# Designing a nanobody against ribosomal protein uL29

Our target is large ribosomal subunit protein uL29 from Salinispora tropica.

Here is its sequence: MAAGVKAAELRELSEEELVTKLREAKAELFNLRVQAATGQLDNNRRLQVIRREIARIYTIMRERELGLSAAPTEVTAG

And here is our starting nanobody, numbered sequentially along the chain: QVQLVESGGGLVQAGGSLRLSCAASGYTSSIDDYGWYRQAPGKERELVAGIDLRVGLTYYADSVKGRFTISRDNAKNTVYLQMNSLKPEDTAVYYCAAGNEDDFYKVYWGQGTQVTVSS

Structure prediction before any mutation:
Amino acid sequence: MAAGVKAAELRELSEEELVTKLREAKAELFNLRVQAATGQLDNNRRLQVIRREIARIYTIMRERELGLSAAPTEVTAG
Amino acid sequence: QVQLVESGGGLVQAGGSLRLSCAASGYTSSIDDYGWYRQAPGKERELVAGIDLRVGLTYYADSVKGRFTISRDNAKNTVYLQMNSLKPEDTAVYYCAAGNEDDFYKVYWGQGTQVTVSS
């Protein structure tokens, strides 16, 4: 099975945490592109995993923007 | 089917500034992000700065934070890298790259533009 952050885990993140995850994932994607430019395999498994994670983050952010789901409330834990 | 053309490189003294441009043409509507990379002689190509088009996030290598700024002009399909306070270690060939949502494995690269920073 492909390793990656599950959608359920991502949906538990606040907007700020999702932005942080997106930034980290995009940075890794950008670095993997260097490997592709140096003749690395186009079908690198890690590249597929990170792209899928990015797509899930975008979907969750879009759903929250449209009101289809709610961001978790950090203060409710208290 | 995306063409990237860099411009704006050249020779500059340490402490100076340059602005690189990357003009994208062809089928640009599917591009998710742009990045600037650089490669110094004898070194691996490294990420300098990136911009995400879906949510507008920018990111920078630690070595350039506070000195370089990535931006874009939607109307012109052009991405810029403003490089301030240049140092000799910034000397490299700078490449523009674009990622395509429709093909997760495909990255479009420009031909590169030389930046040389003299002390």

Nobody has measured binding here; every structure and outcome I describe is a computed prediction.

## The CDR loops and the target's helices

We begin with D52R, in the binder's CDR2, which is predicted to make it far less potent than the starting design. D52 forms a salt bridge with target K26 and a hydrogen bond with target Y58. With arginine, the binder cannot be placed reliably, perhaps because a long, positive side chain sits badly beside a lysine.

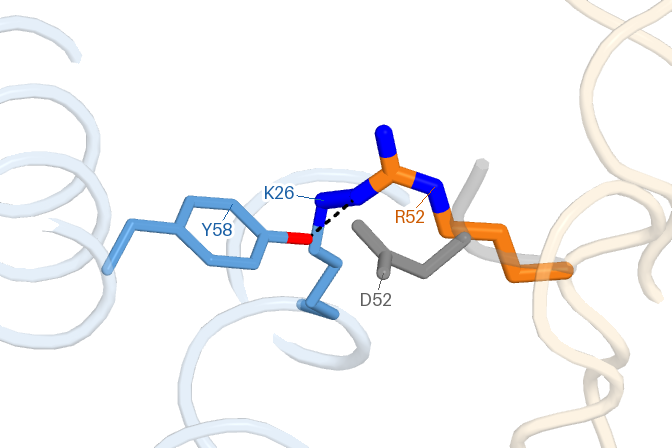
Here is D52R beside target K26 and Y58, with the old side chain gray, the new one orange and target residues blue. Throughout, dashed lines are the polar contacts of just the one model drawn; the discussion ignores those that don't recur across predictions.

Under round two's substitutions, Y34T in CDR1 and V55T in CDR2, predicted binding is better, and we carry both forward. Position 34 only grazes target F30 before and after, while position 55 gives up steady contact with target Y58. Elsewhere, binder Y37 gains a hydrogen bond to target N31, and binder D32 takes over from D33 in pairing with target R33. We cannot credit either substitution alone.

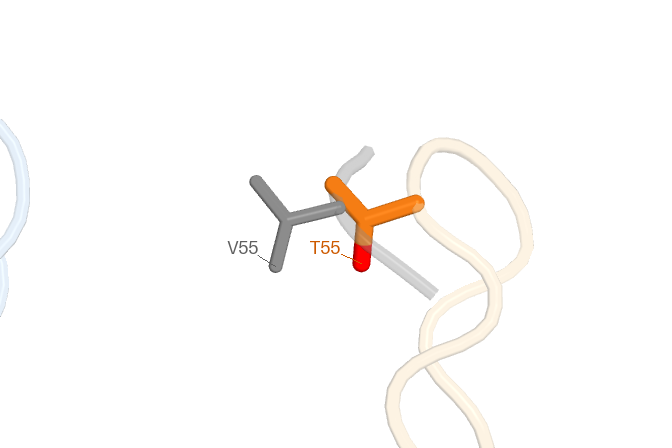
This is V55T, with the old binder laid onto the new pose and no target residue close enough to draw.

With T58F in CDR2 and F104W in CDR3, the modelled interface is likely far worse than that of the running best. Binder T58 makes a backbone hydrogen bond to target R23, and F104 lies against target L29, R33, L47 and R51. The variant finds no trustworthy pose, possibly owing to extra bulk at either position.

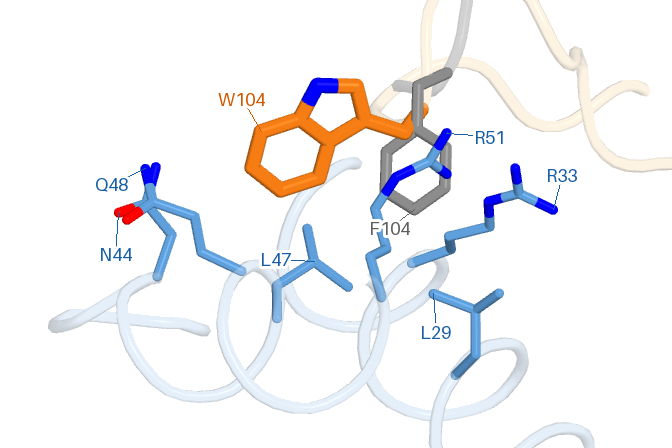
F104W appears among target L29, R33, N44, L47, Q48 and R51.

Next, F104L may make the binder more potent, according to the prediction, and it joins the running best. Leucine lets go of target L29 but keeps the other contacts, including a backbone hydrogen bond to target R33. I infer that a smaller, flexible hydrophobic side chain fits more comfortably here than a ring.

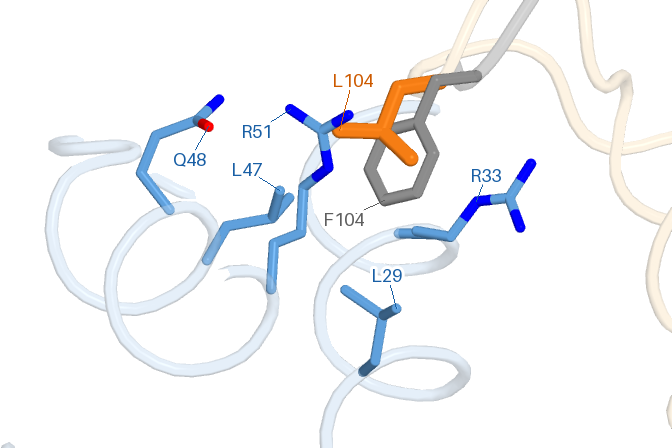
F104L is shown with target L29, R33, L47, Q48 and R51.

## The surface around target F30 and K26

Under G35Q, in CDR1, computed binding is far worse. The binder's glycine just brushes target F30, and with glutamine no convincing complex emerges. Glycine has no side chain, so there may simply be too little room for one this long.

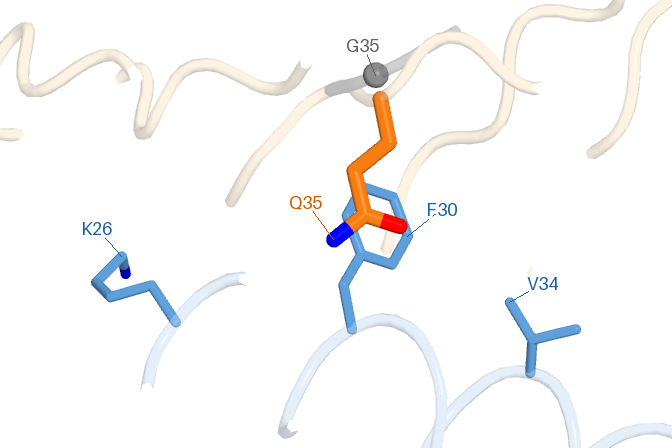
The G35Q variant is laid onto the earlier design's pose, with target K26, F30 and V34.

For G99L, in CDR3, the predicted interface is likely better, so we keep it. This glycine hardly reaches target F30 and R33, whereas leucine rests against both. Binder L47 also picks up target F30, and binder D103 gains a backbone hydrogen bond to target R33, although D32 loses its salt bridge there. Leucine plausibly fills a gap beside the aromatic ring and the arginine's hydrocarbon stem.

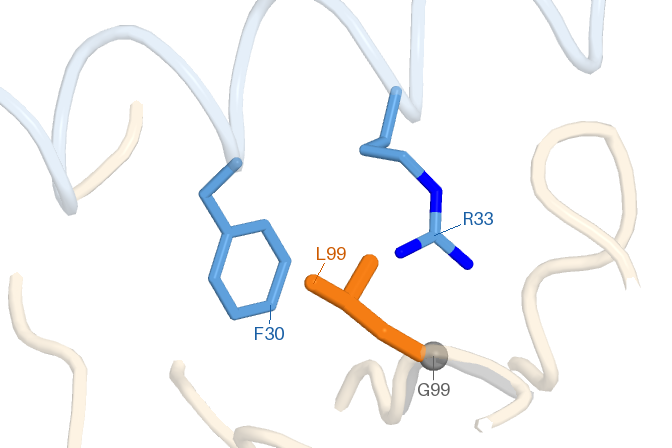
Here we see G99L with target F30 and R33.

Round seven, Y59F in CDR2, is expected to leave the binder less potent than the running best. Both rings contact target R23, K26, A27 and F30. The tyrosine's hydroxyl seems to matter, but these contacts don't tell us why.

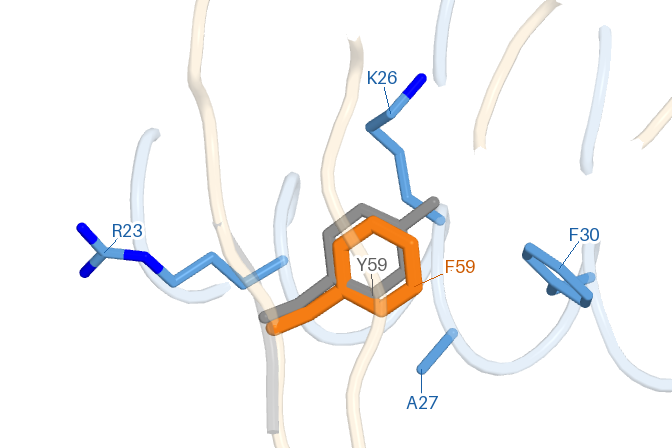
Y59F is drawn with target R23, K26, A27 and F30.

Under nearby L57E, modelled binding is worse. The binder's leucine lies along target L22, R23 and K26. Glutamate forms a salt bridge with R23 but no longer reaches K26. A new charge pair, it seems, need not repay the loss of hydrophobic contact and the cost of stripping water from a carboxylate.

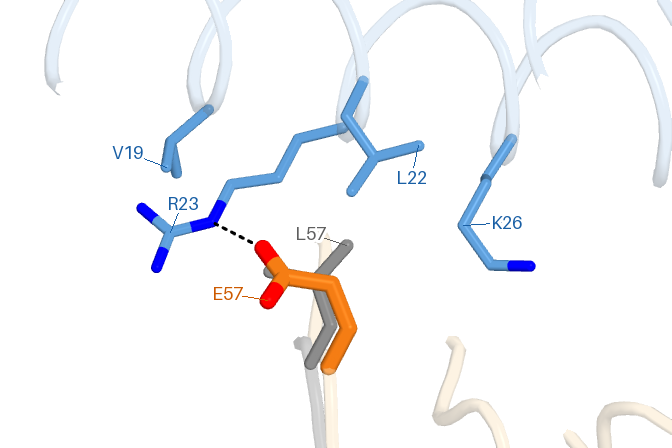
This view shows L57E with target V19, L22, R23 and K26.

With Y59Q, the computed interface is likely far poorer than the running best's. The tyrosine spans the target's helical face from R23 to F30, and without it the binder has no dependable placement. Since phenylalanine costs less, I infer that the broad aromatic ring does much of the work.

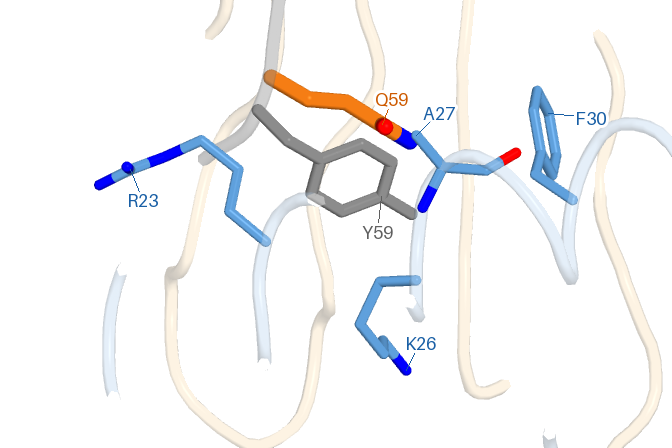
Y59Q appears beside target R23, K26, A27 and F30.

D33W, in CDR1, is predicted to render the binder much less potent. The aspartate pairs with target K26 and leans on F30. Tryptophan touches target F30 and V34 but forfeits the salt bridge, and the binder's framework residues Y37 and L47 both come away from F30. The large ring may be displacing its own neighbours.

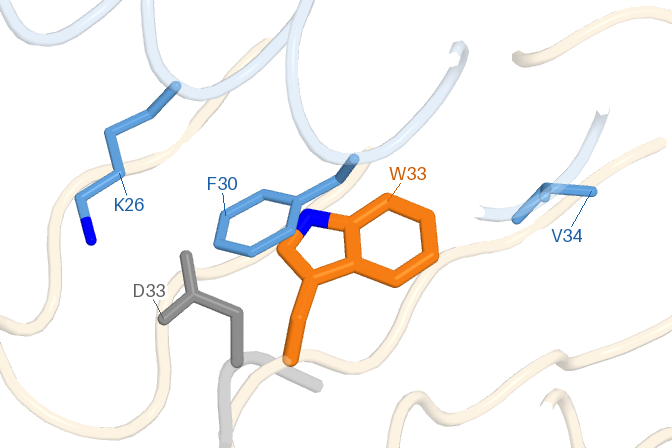
Here is D33W with target K26, F30 and V34.

Under D52Y, predicted binding is worse. Tyrosine still meets target K26, but the salt bridge and the hydrogen bond to target Y58 disappear, and binder L57 loses K26. As with arginine, the size of the side chain may be part of the trouble.

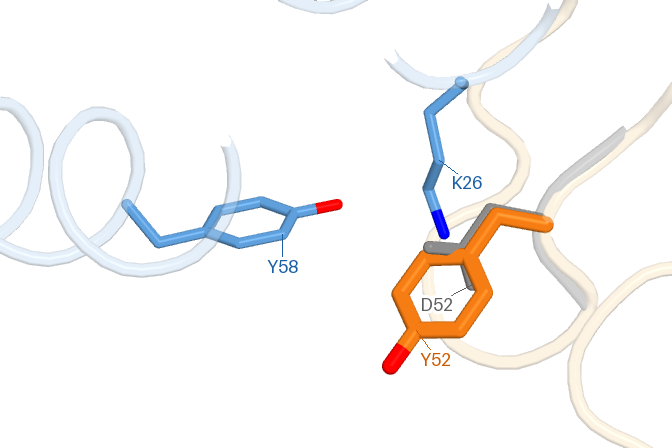
D52Y is shown beside target K26 and Y58.

## The CDR3 and CDR2 sides of the interface

For D103Y together with Y105M, both in CDR3, the modelled interface is likely worse than that of the running best. D103 makes a backbone hydrogen bond to target R33, while Y105 rests on target A36 and hydrogen-bonds to N44. Neither replacement holds a steady contact, and binder L104, between them, loses target R33 and R51. The loop may shift, though we cannot say which substitution is responsible.

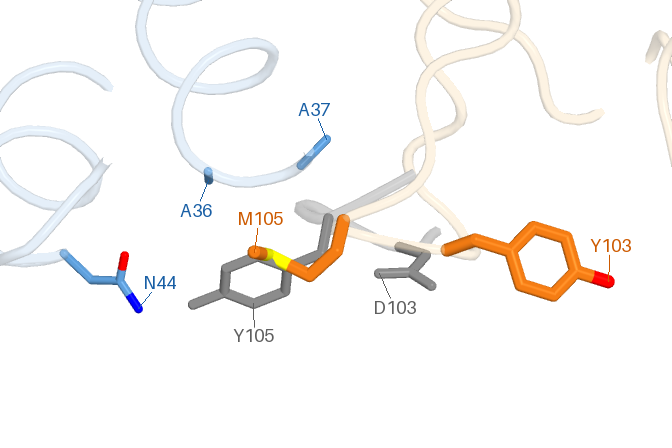
Y105M and D103Y appear with target A36, A37 and N44.

Round thirteen pairs D52P with V107I in CDR3, and the prediction is that they may lower potency. Proline loses the aspartate's polar bonds and only skims target K26, while binder L57 loses target R23 and K26. At 107, isoleucine trades target V34 and A37 for R33. Either change could account for the decline.

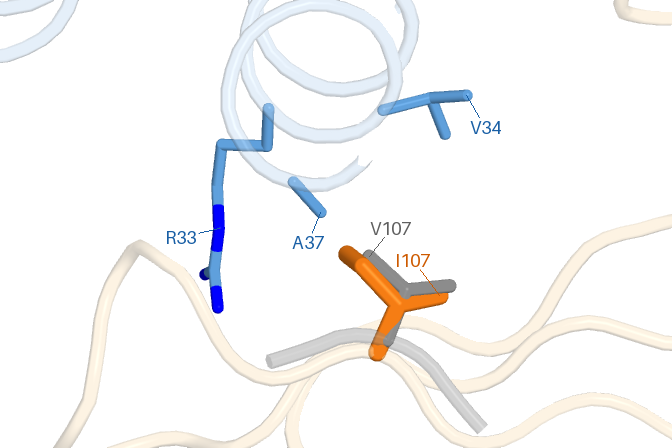
This is V107I with target R33, V34 and A37.

Under V107S alone, computed binding is far worse. Valine sits against target V34 and A37, whereas serine scarcely reaches A37. Contacts rearrange elsewhere too, with binder Y37 losing its hydrogen bond to target N31. A small polar group is probably a poor cover for this hydrophobic patch.

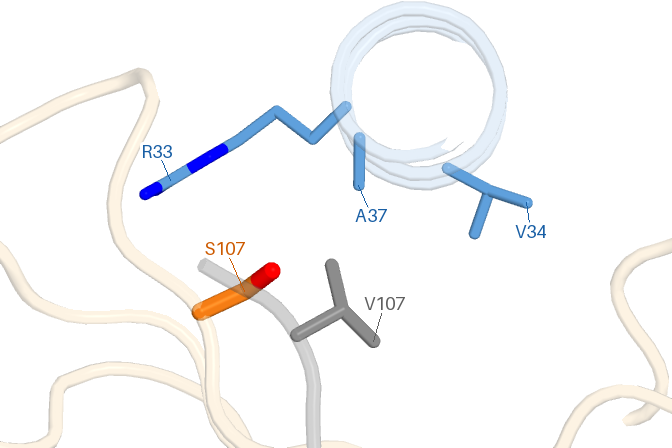
V107S is drawn beside target R33, V34 and A37.

Back in CDR2, the interface predicted for T55I is likely worse than the running best's. Threonine only brushes target Y58; isoleucine settles against it, while binder L57 loses target K26. More hydrophobic contact with Y58 apparently isn't enough to help.

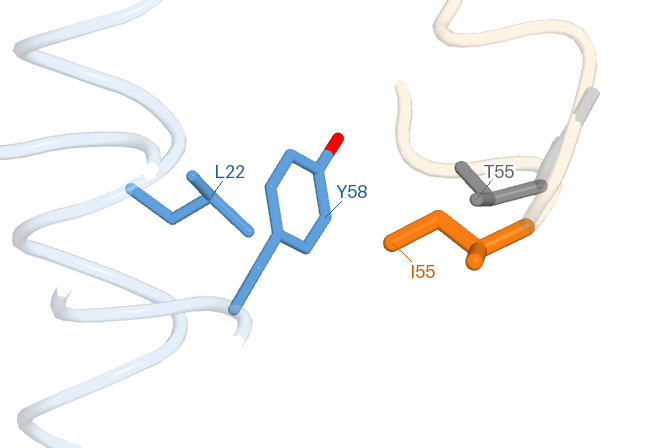
Here we see T55I with target L22 and Y58.

T34V with V107F is expected to make the binder less potent. Position 34 remains at the fringe of target F30, and phenylalanine adds target R33 to the valine's contacts. Binder E101 gains a salt bridge with target K26, but binder R54 brings a like charge close to that lysine, and binder Y37 loses its bond to target N31. The ring may force an awkward pose, though this round doesn't isolate it.

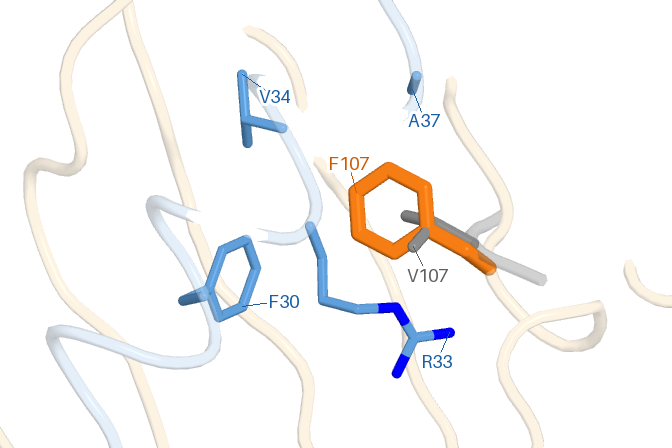
V107F is shown with target F30, R33, V34 and A37, the old binder laid onto the new pose.

Under D52V, predicted binding is about unchanged, and the running best keeps its aspartate. Valine contacts target K26 without the salt bridge or the hydrogen bond to target Y58, and binder D33 gains packing against K26. So those polar bonds look dispensable, and the earlier losses at 52 may owe more to bulk, positive charge or backbone constraint.

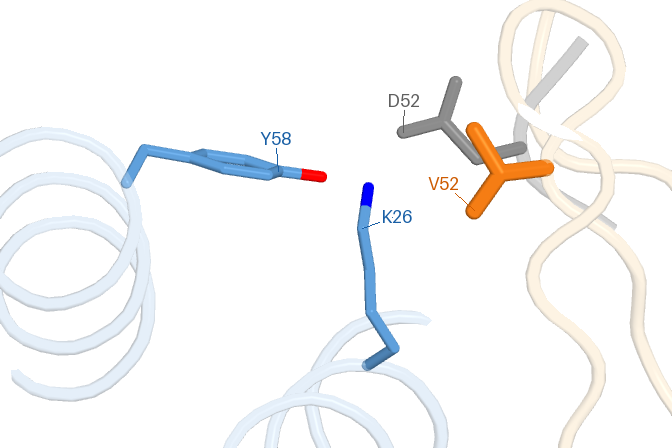
D52V appears with target K26 and Y58.

With T55R, the modelled interface is likely on a par with the running best, so threonine stays. Arginine lies against target Y58, and binder L57 loses target K26, just as with isoleucine. These contacts don't explain why the two substitutions fare differently.

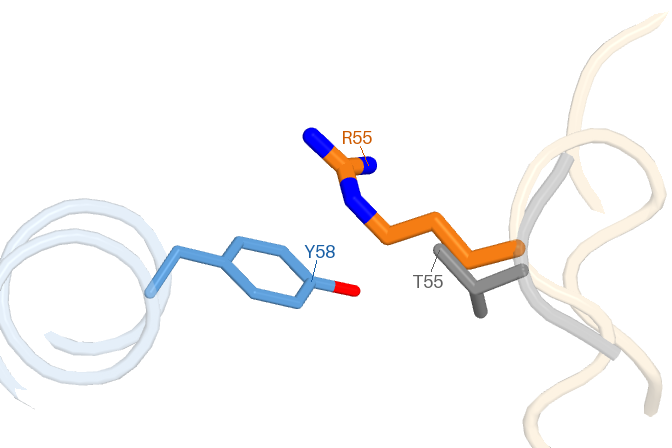
This is T55R beside target Y58.

## The whole interface

The best design overall carries Y34T, V55T, G99L and F104L. It is predicted to bind far better than the start, with moderate confidence in the modelled interface.

Here is its sequence: QVQLVESGGGLVQAGGSLRLSCAASGYTSSIDDTGWYRQAPGKERELVAGIDLRTGLTYYADSVKGRFTISRDNAKNTVYLQMNSLKPEDTAVYYCAALNEDDLYKVYWGQGTQVTVSS

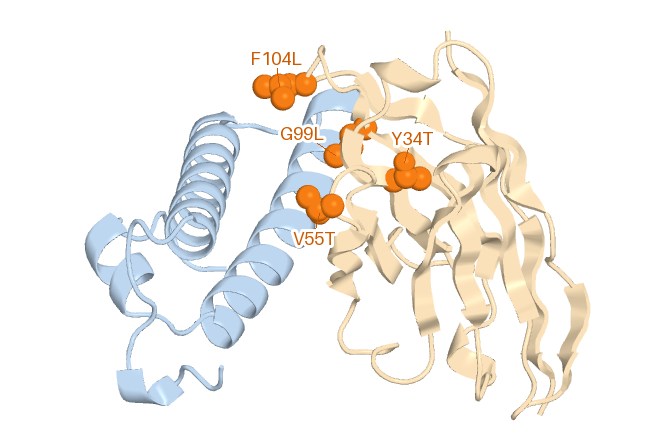
The whole final complex shows the target in pale blue and the binder in pale orange, with side chains that differ from the start as orange spheres.

So what does this target want? The predictions favor hydrophobic and aromatic cover around target F30, supplied by binder Y37, L47, Y59 and L99, with tyrosine preferred at 59. On one side, they favor leucine at binder 57 along target L22, R23 and K26, and aspartate at binder 33 to pair with K26. Binder position 52 does best with a compact residue, either aspartate or valine, and 55 accepts threonine or arginine.

On the other side, they favor a CDR3 that makes backbone hydrogen bonds with target R33, with leucine at 104, and valine at 107 over target V34 and A37. Binder D103 and Y105 are best retained, although they were only changed together.

In the binder, the predictions argue against bulky residues at 33, 35 and 52, especially arginine beside target K26, and against polar replacements for L57, Y59 or V107. They also suggest judging any new contact by what its neighbours lose.